Minibinder changes against a Doudnabacteria glutamyl-tRNA amidotransferase

Target sequence: MLQKQIDEDLKNAQKEKNEVKVSSLRNLKAAIKNAEIAKKGELTEADLIKVVAKKVKQHKDSIESFKQGNRTDLVDLEEQQMQVLQAYLPKAMSEEEVALIVASTISKLAATPADFGKVMKEVINQTGGGVDGSVVSRLVKEQLK

Starting binder: SLSEEERFREESPRLRRLMRMIAEEHGVELPFELEAYDPEGSGRRRRREDTRALIRAIRRARQ

Co-folded model of the target and the binder:
């Protein structure tokens, strides 16, 4: 399970004295704990992937901000921390996989074109950031016709 | 990091498992044969065609 892998990697990072990896994984474990409290139950694999993807997005936003401020020293640190977390994300979803999830979601919701936002929200939630939102948007529009 | 060929090889079995799961979930029969899976012969066009066929089957079952 993903949590067991994270725990093992944290122990190994501590033994190696890899401070960037230790910091990144401790922050991830705190985010996972907060998500467990909010759900009031065990996280599924999909829930865990969403937590990791959210942390990665936060790093991407920080990197963009630091680049705009010409803080290349902080960019490098954020990128290293982000790379640690990216190892836990599933490989990028293919367009075909996303198209099937969109079709399944539309069917489950009995969605009409008026439900575009509802379908978008559910698909993005289900895919956990493994796909670009622009790809999702295009596929939802195509299938709701 | 993975090459495009390695990524395609990994994605195809993953996609076919997803197709089977979704078809079962929606009570539809697959409009193609998954047992004819060929890890060397599956092209991007065939993968795309199979995906579109299943999407149409789901859409028809919804109506």
């Amino acid at each position: 399970m993903l949590q067991k892998q994270i725990d093992e990697d944290l122990k190994n990072a501590q033994k190696e004295k890899n401070e960037v990896k230790v910091s990144s994984l401790r922050n991830l474990k705190a985010a996972i704990k907060n998500a467990e409290i909010a759900k009031k139950g065990e996280l599924t694999e999909a829930d865990l992937i969403k937590v990791v993807a959210k942390k990665v997005k936060q790093h991407k936003d920080s990197i963009e901000s630091f680049k705009q401020g010409n803080r290349t020293d902080l960019v490098d640190l954020e990128e290293q921390q982000m790379q640690v977390l990216q190892a836990y994300l599933p490989k990028a979803m293919s367009e075909e996989e996303v198209a099937l999830i969109v079709a399944s979601t539309i069917s489950k919701l009995a969605a009409t074109p008026a439900d575009f936002g509802k379908v978008m929200k559910e698909v993005i939630n289900q895919t956990g950031g493994g796909v670009d939102g622009s790809v999702v948007s295009r596929l939802v529009k195509e299938q709701l016709k | 990091s993975l090459s495009e060929e390695e990524r395609f090889r990994e994605e195809s079995p993953r996609l076919r498992r997803l197709m089977r799961m979704i078809a079962e979930e929606h009570g539809v029969e697959l409009p193609f044969e998954l047992e004819a899976y060929d890890p060397e012969g599956s092209g991007r066009r065939r993968r795309r065609e199979d995906t579109r066929a299943l999407i149409r089957a789901i859409r028809r079952a919804r109506q």

The target was glutamyl-tRNA amidotransferase from Candidatus Doudnabacteria, possibly a single domain of it. The site ran from a loop at K91 to S94 along a helix bearing acidic E96 and E97, nonpolar A99, L100 and A103, polar S104 and S107, and basic K108. All structures and binding effects described here were computed, and none was measured.

The 63-residue binder laid two helices on this site. From the first, L15, L18, M19 and I22 covered the target between E96 and S104, flanked by polar contacts from E10, R14, E25 and H26. The second contributed R47, T51, L54, I55 and R62. Below, residues numbered up to 63 are the binder's, and higher numbers are the target's.

L18A+I22L left predicted affinity about level with the starting design, which remained the current lead. Alanine gave up L18's packing on target E97 and L100, and M19 also lost touch with L100, while L22 covered L100 and S104 as isoleucine had. Some packing here appeared dispensable.

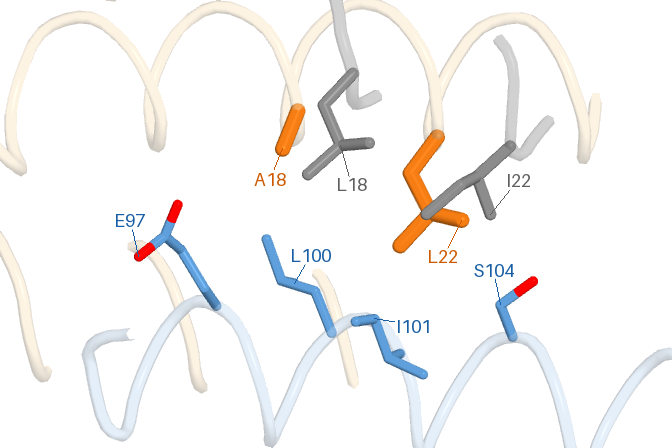
L18A+I22L near target E97, L100, I101 and S104, with old side chains gray, new ones orange and target residues blue. Here and below, any dashes link polar atoms that lie close in one sampled model; a bond that most other predictions lack is treated as absent in the text.

E4P+E35R was computed to be favorable and became the current lead, so both changes were carried forward. Neither position, 4 in the first helix or 35 in a loop, steadily touched the target before or after. The contacts did not explain the gain, though replacing glutamates may have suited an acidic site.

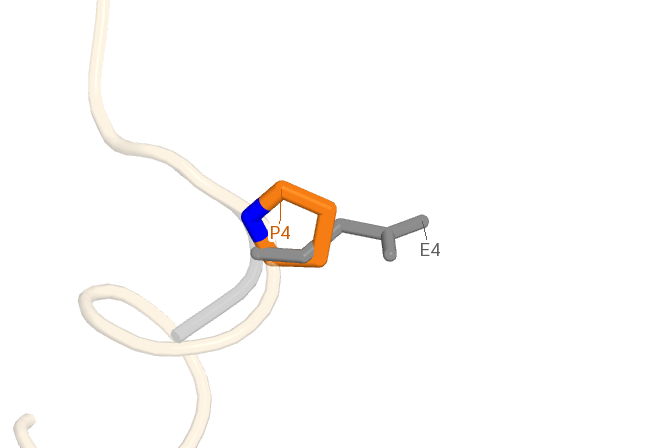
E4P, with the old binder laid onto the new pose and no target residue near enough to draw.

With L18W+T51R, the modelled interaction got much weaker. L18 and T51 had packed on target L100 from opposite helices, and the mutant could not be placed reliably. A bulky ring and a long charged chain may have crowded this nonpolar center.

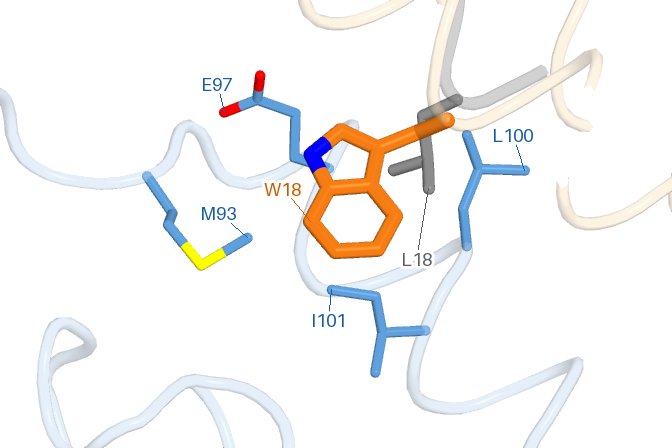
L18W with target M93, E97, L100 and I101.

R47Y+R59S was expected to hurt badly. In the current lead, R47 formed a salt bridge with target E96, and R59 hydrogen-bonded to the backbone of Q143. Uncharged tyrosine only grazed E96, and short serine made no lasting contact, so the second helix lost a polar anchor toward each end.

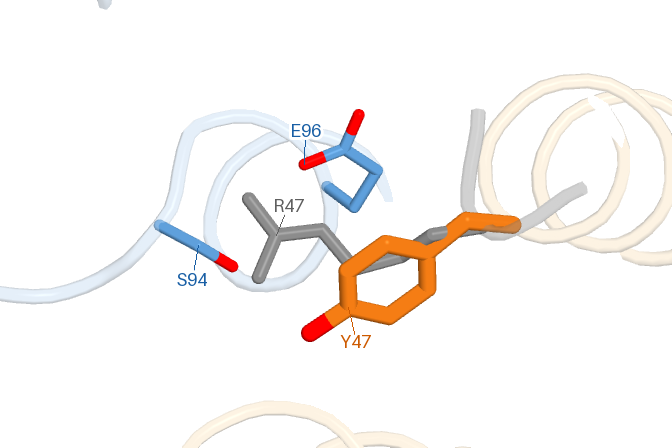
R47Y beside target S94 and E96.

Predicted affinity was far lower for I58M+R62T. Methionine packed on target A103, which I58 had only brushed, but threonine scarcely reached S107, where R62 had rested. R47 also lost its packing and salt bridge with E96, suggesting a disturbance along the second helix.

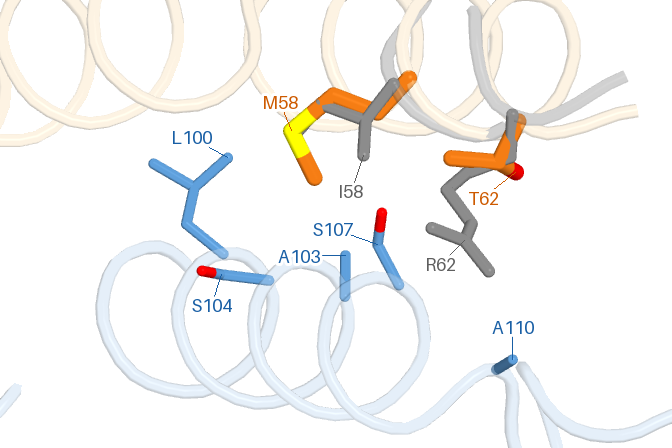
I58M+R62T facing target L100, A103, S104 and S107.

The mutant R47N+T51N was computed to be unfavorable. N47 let go of target E96, whereas N51 kept threonine's packing on E96 and L100 and added a hydrogen bond to the E96 backbone. I55 traded contact with Q143 for L100. The new bond apparently did not make up for the missing charge pair.

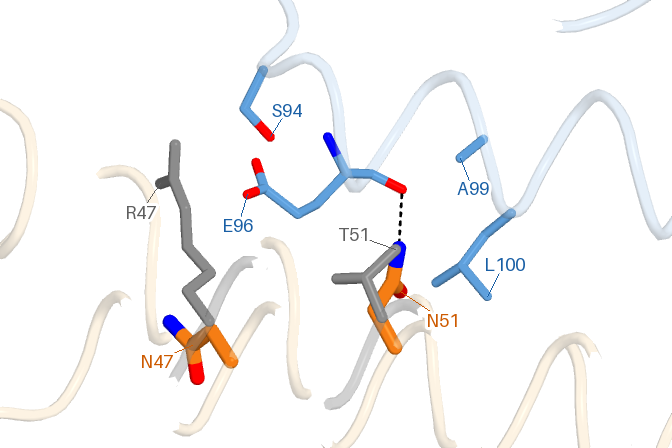
R47N+T51N with target S94, E96, A99 and L100.

I22L+E25D made little difference to the modelled interaction, and the current lead stayed. Leucine again preserved the packing on target L100 and S104. Aspartate, one carbon shorter than glutamate, lost the salt bridge and hardly met K108, suggesting that this peripheral pair mattered little.

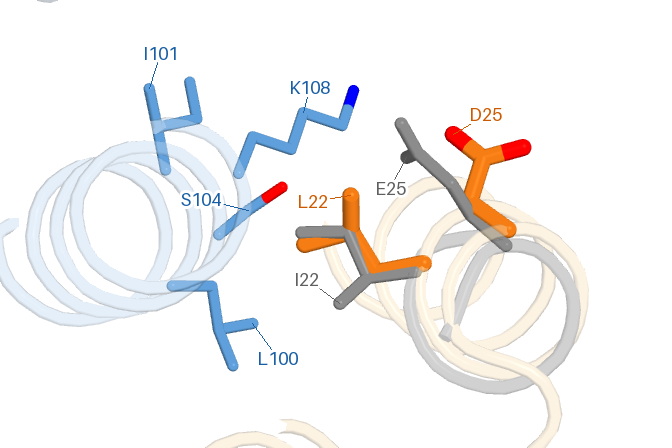
I22L+E25D near target L100, S104 and K108.

For S1F+T51V, predicted affinity was much lower. The previously free N-terminal position now packed on target Q83, and valine kept threonine's contacts with E96 and L100. L18 gained I101, while H26 slipped off K108. These modest shifts did not explain so large a drop, which could have come from the new phenylalanine or the loss of threonine's hydroxyl.

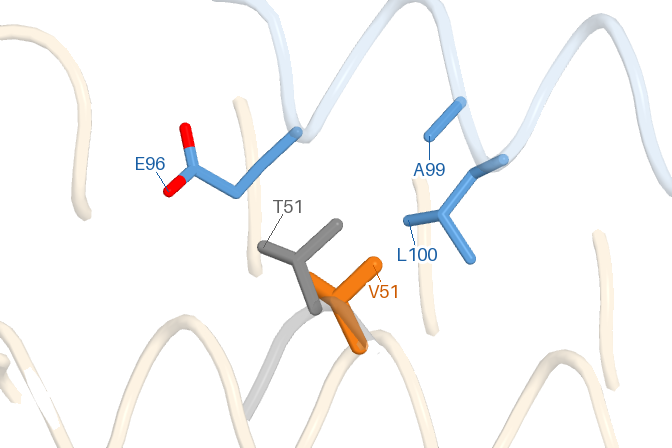
T51V against target E96, A99 and L100.

R14D+L18F was computed to be strongly unfavorable. R14 had hydrogen-bonded to the target's A92 backbone and formed a salt bridge with E97. Aspartate did neither and put a negative charge near that glutamate. Phenylalanine added I101 to leucine's contacts, but L15 lost E97 and I22 lost S104, as though the first helix had been nudged aside.

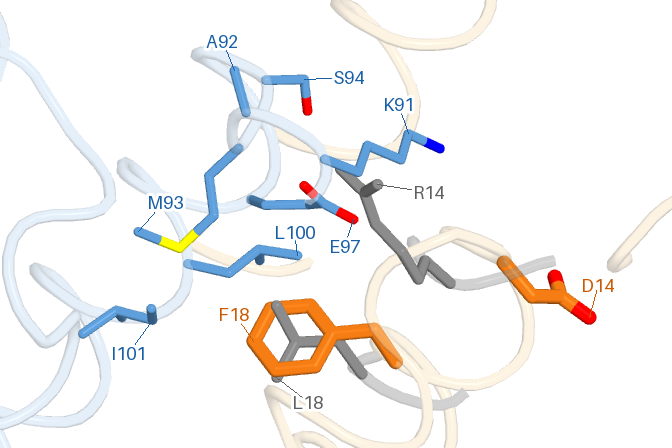
R14D+L18F with target A92, E97, L100 and I101.

The modelled interaction weakened sharply with L15M+R62W. L15 had lain against target E96 and E97, and R62 against S107. The mutant had no dependable bound arrangement, so contacts could not show whether the flexible methionine or the bulky tryptophan was responsible.

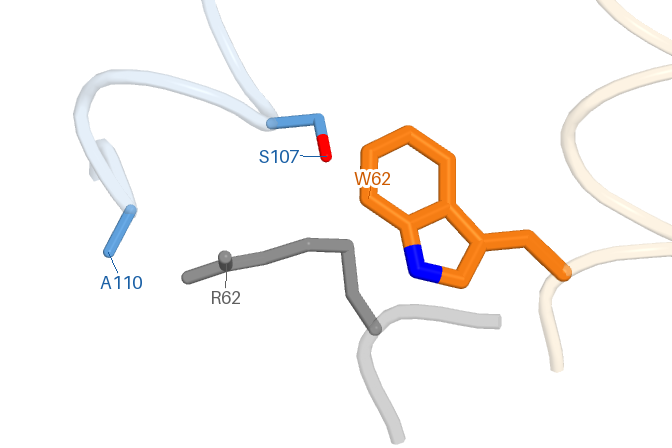
R62W near target S107 and A110, with the mutant laid onto the earlier design's pose.

E11K+E40P was expected to hurt. E11, in the first helix, had packed on target S94, and lysine did not, perhaps because nearby K91 repelled it. Loop position 40 stayed clear of the target. Elsewhere L18 gained I101, but H26 lost K108 and R47 lost its hold on E96.

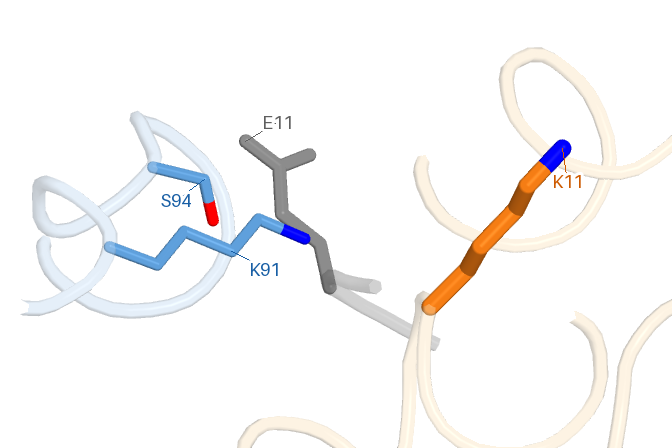
E11K beside target K91 and S94.

R14W+E25Q gave far lower predicted affinity. Tryptophan only skimmed target K91 and E97, without arginine's salt bridge or backbone hydrogen bond, and neutral glutamine gave up the pairing with K108. Since that pairing had been lost harmlessly in the E25D mutant, R14W was the likelier cause.

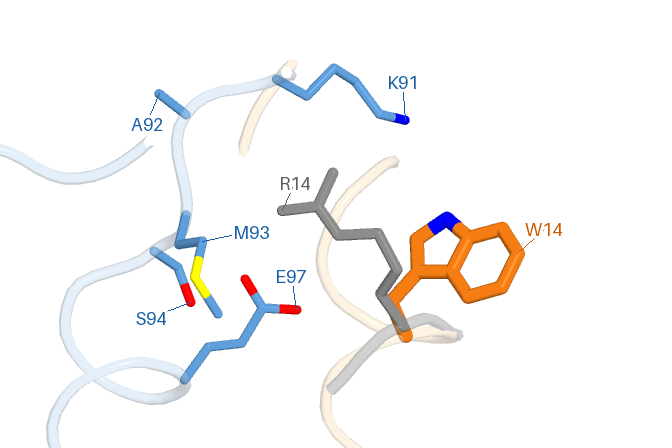
R14W with target K91, A92 and E97.

R47N+L54F was computed to be highly unfavorable. Asparagine again lacked the salt bridge to target E96. Phenylalanine packed on L100 as leucine had, but T51 lost that contact while L15 gained it. The drop exceeded that of R47N+T51N, hinting that the larger ring disturbed the fit around L100.

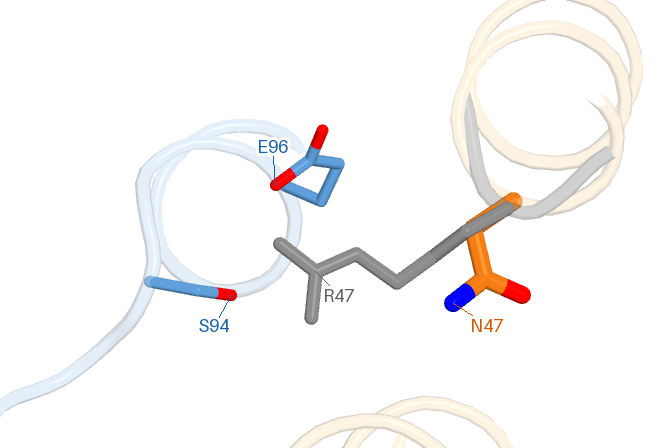
R47N near target S94 and E96.

With L18D+H26T, the modelled interaction got far weaker, and no trustworthy pose emerged. Aspartate would have placed a charge between acidic E97 and nonpolar L100 of the target. Threonine was probably too short to reproduce H26's hydrogen bonds to S104 and S107.

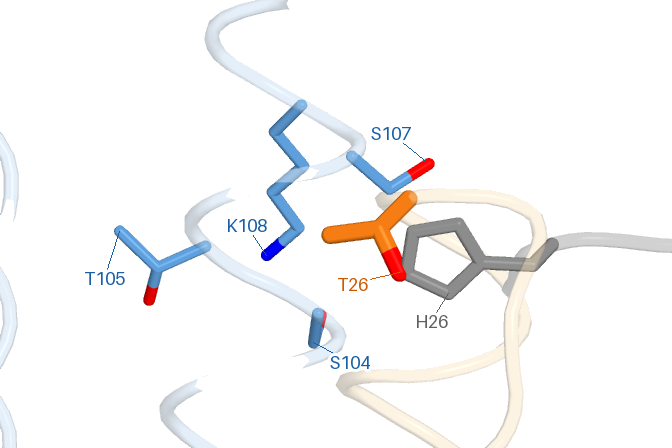
H26T with target S104, S107 and K108, the mutant laid onto the earlier design's pose.

Predicted affinity was lower for I22V+I55L. The smaller valine kept target L100 but lost S104, and L55 held A99 while exchanging A103 and Q143 for L100. H26 lost its hydrogen bond and packing with S104, and E25 its packing on K108. New contacts from E25 to S104, H26 to S107 and R62 to the A103 backbone evidently did not compensate.

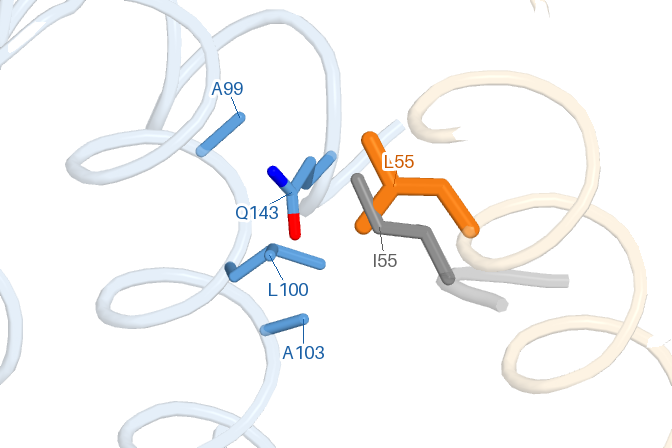
I55L among target A99, L100, A103 and Q143.

R47W+R62S was expected to hurt considerably. Tryptophan made only a glancing contact with target E96, and serine did likewise with S107. Neighboring R48 came to pack on E96 but formed no salt bridge. As in the other position 47 mutants, the lost charge pair was a plausible cause.

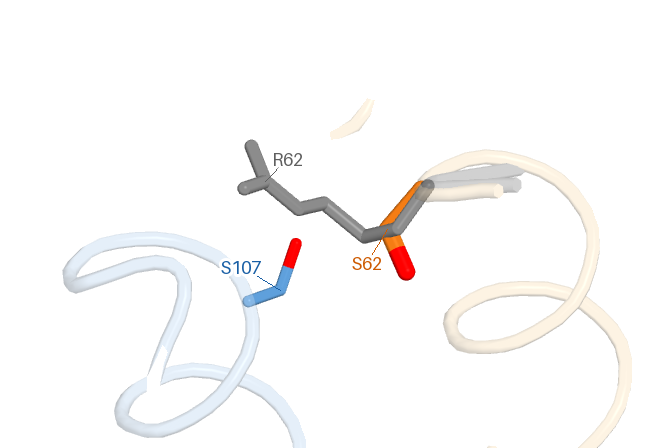
R62S near target S107, with the old binder laid onto the new pose.

Predicted affinity was higher with E40T+R62A, which became the current lead with both changes kept. Loop position 40 remained off the target, and alanine hardly touched S107, where arginine had packed. M19 lost L100, and R47 lost its packing on E96 but kept the salt bridge. The contacts offered no reason for the gain, though they suggested that R62's packing was dispensable and had not been the main loss in earlier position 62 mutants.

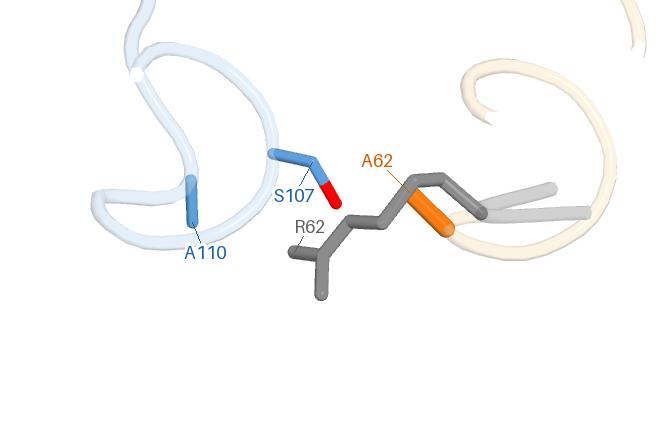
R62A with target S107 and A110.

H26M+I55S was computed to be unfavorable. Methionine still packed on target K108 but lost histidine's hydrogen bonds to S104 and S107. Small, polar serine left the A99 and A103 patch thinly covered. I58 moved onto S104 and S107 and R59 onto A103, while I22 lost S104 and E25 its packing on K108, a rearrangement that seemingly fitted less well.

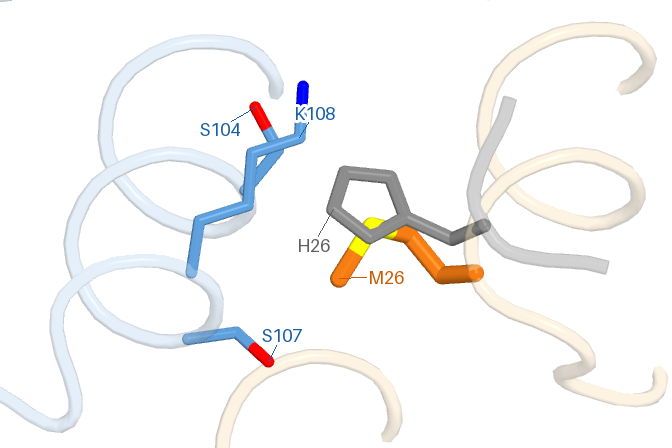
H26M facing target S104, S107 and K108.

The best design overall carried E4P+E35R+E40T+R62A. Its predicted affinity was far higher than the starting design's, and its interface was modelled with confidence.

Final binder: SLSPEERFREESPRLRRLMRMIAEEHGVELPFELRAYDPTGSGRRRRREDTRALIRAIRRAAQ

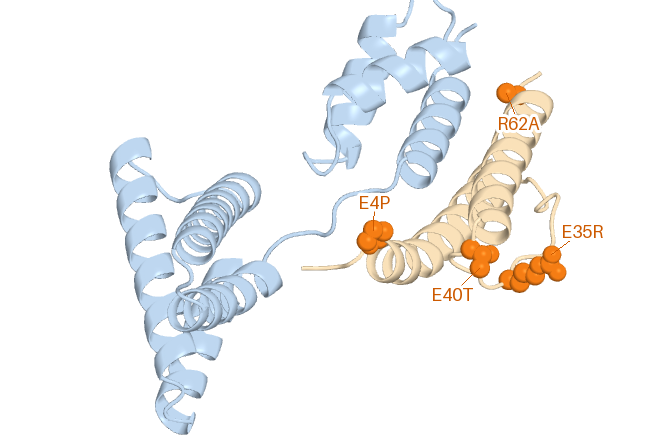
The final complex, with the target pale blue, the binder pale orange and side chains that differ from the start as orange spheres.

Because changes came in pairs, the role of each position remains an inference. The predictions favored arginines at binder positions 14 and 47 to meet target E97 and E96, with R14 also reaching the A92 backbone. Every mutant that replaced either was computed to be unfavorable. Around target L100, they favored medium aliphatic side chains at 15, 18 and 54, threonine at 51, and isoleucine or leucine at 22. Alanine at 18 was tolerated alongside I22L, but mutants with aromatics at 18 or 54, or charges at 18 or 51, fared poorly.

Further out, the predictions favored I55 over target A99 and A103, and H26 as a hydrogen-bond partner for S104 and S107. E10 by K91, E11 by S94 and R59 by Q143 completed the rim, while the E25 salt bridge to K108 and a long side chain at 62 looked optional. Overall, they favored preserving the central fit and its arginine anchors, avoiding added bulk there, and seeking gains at positions with little or no target contact.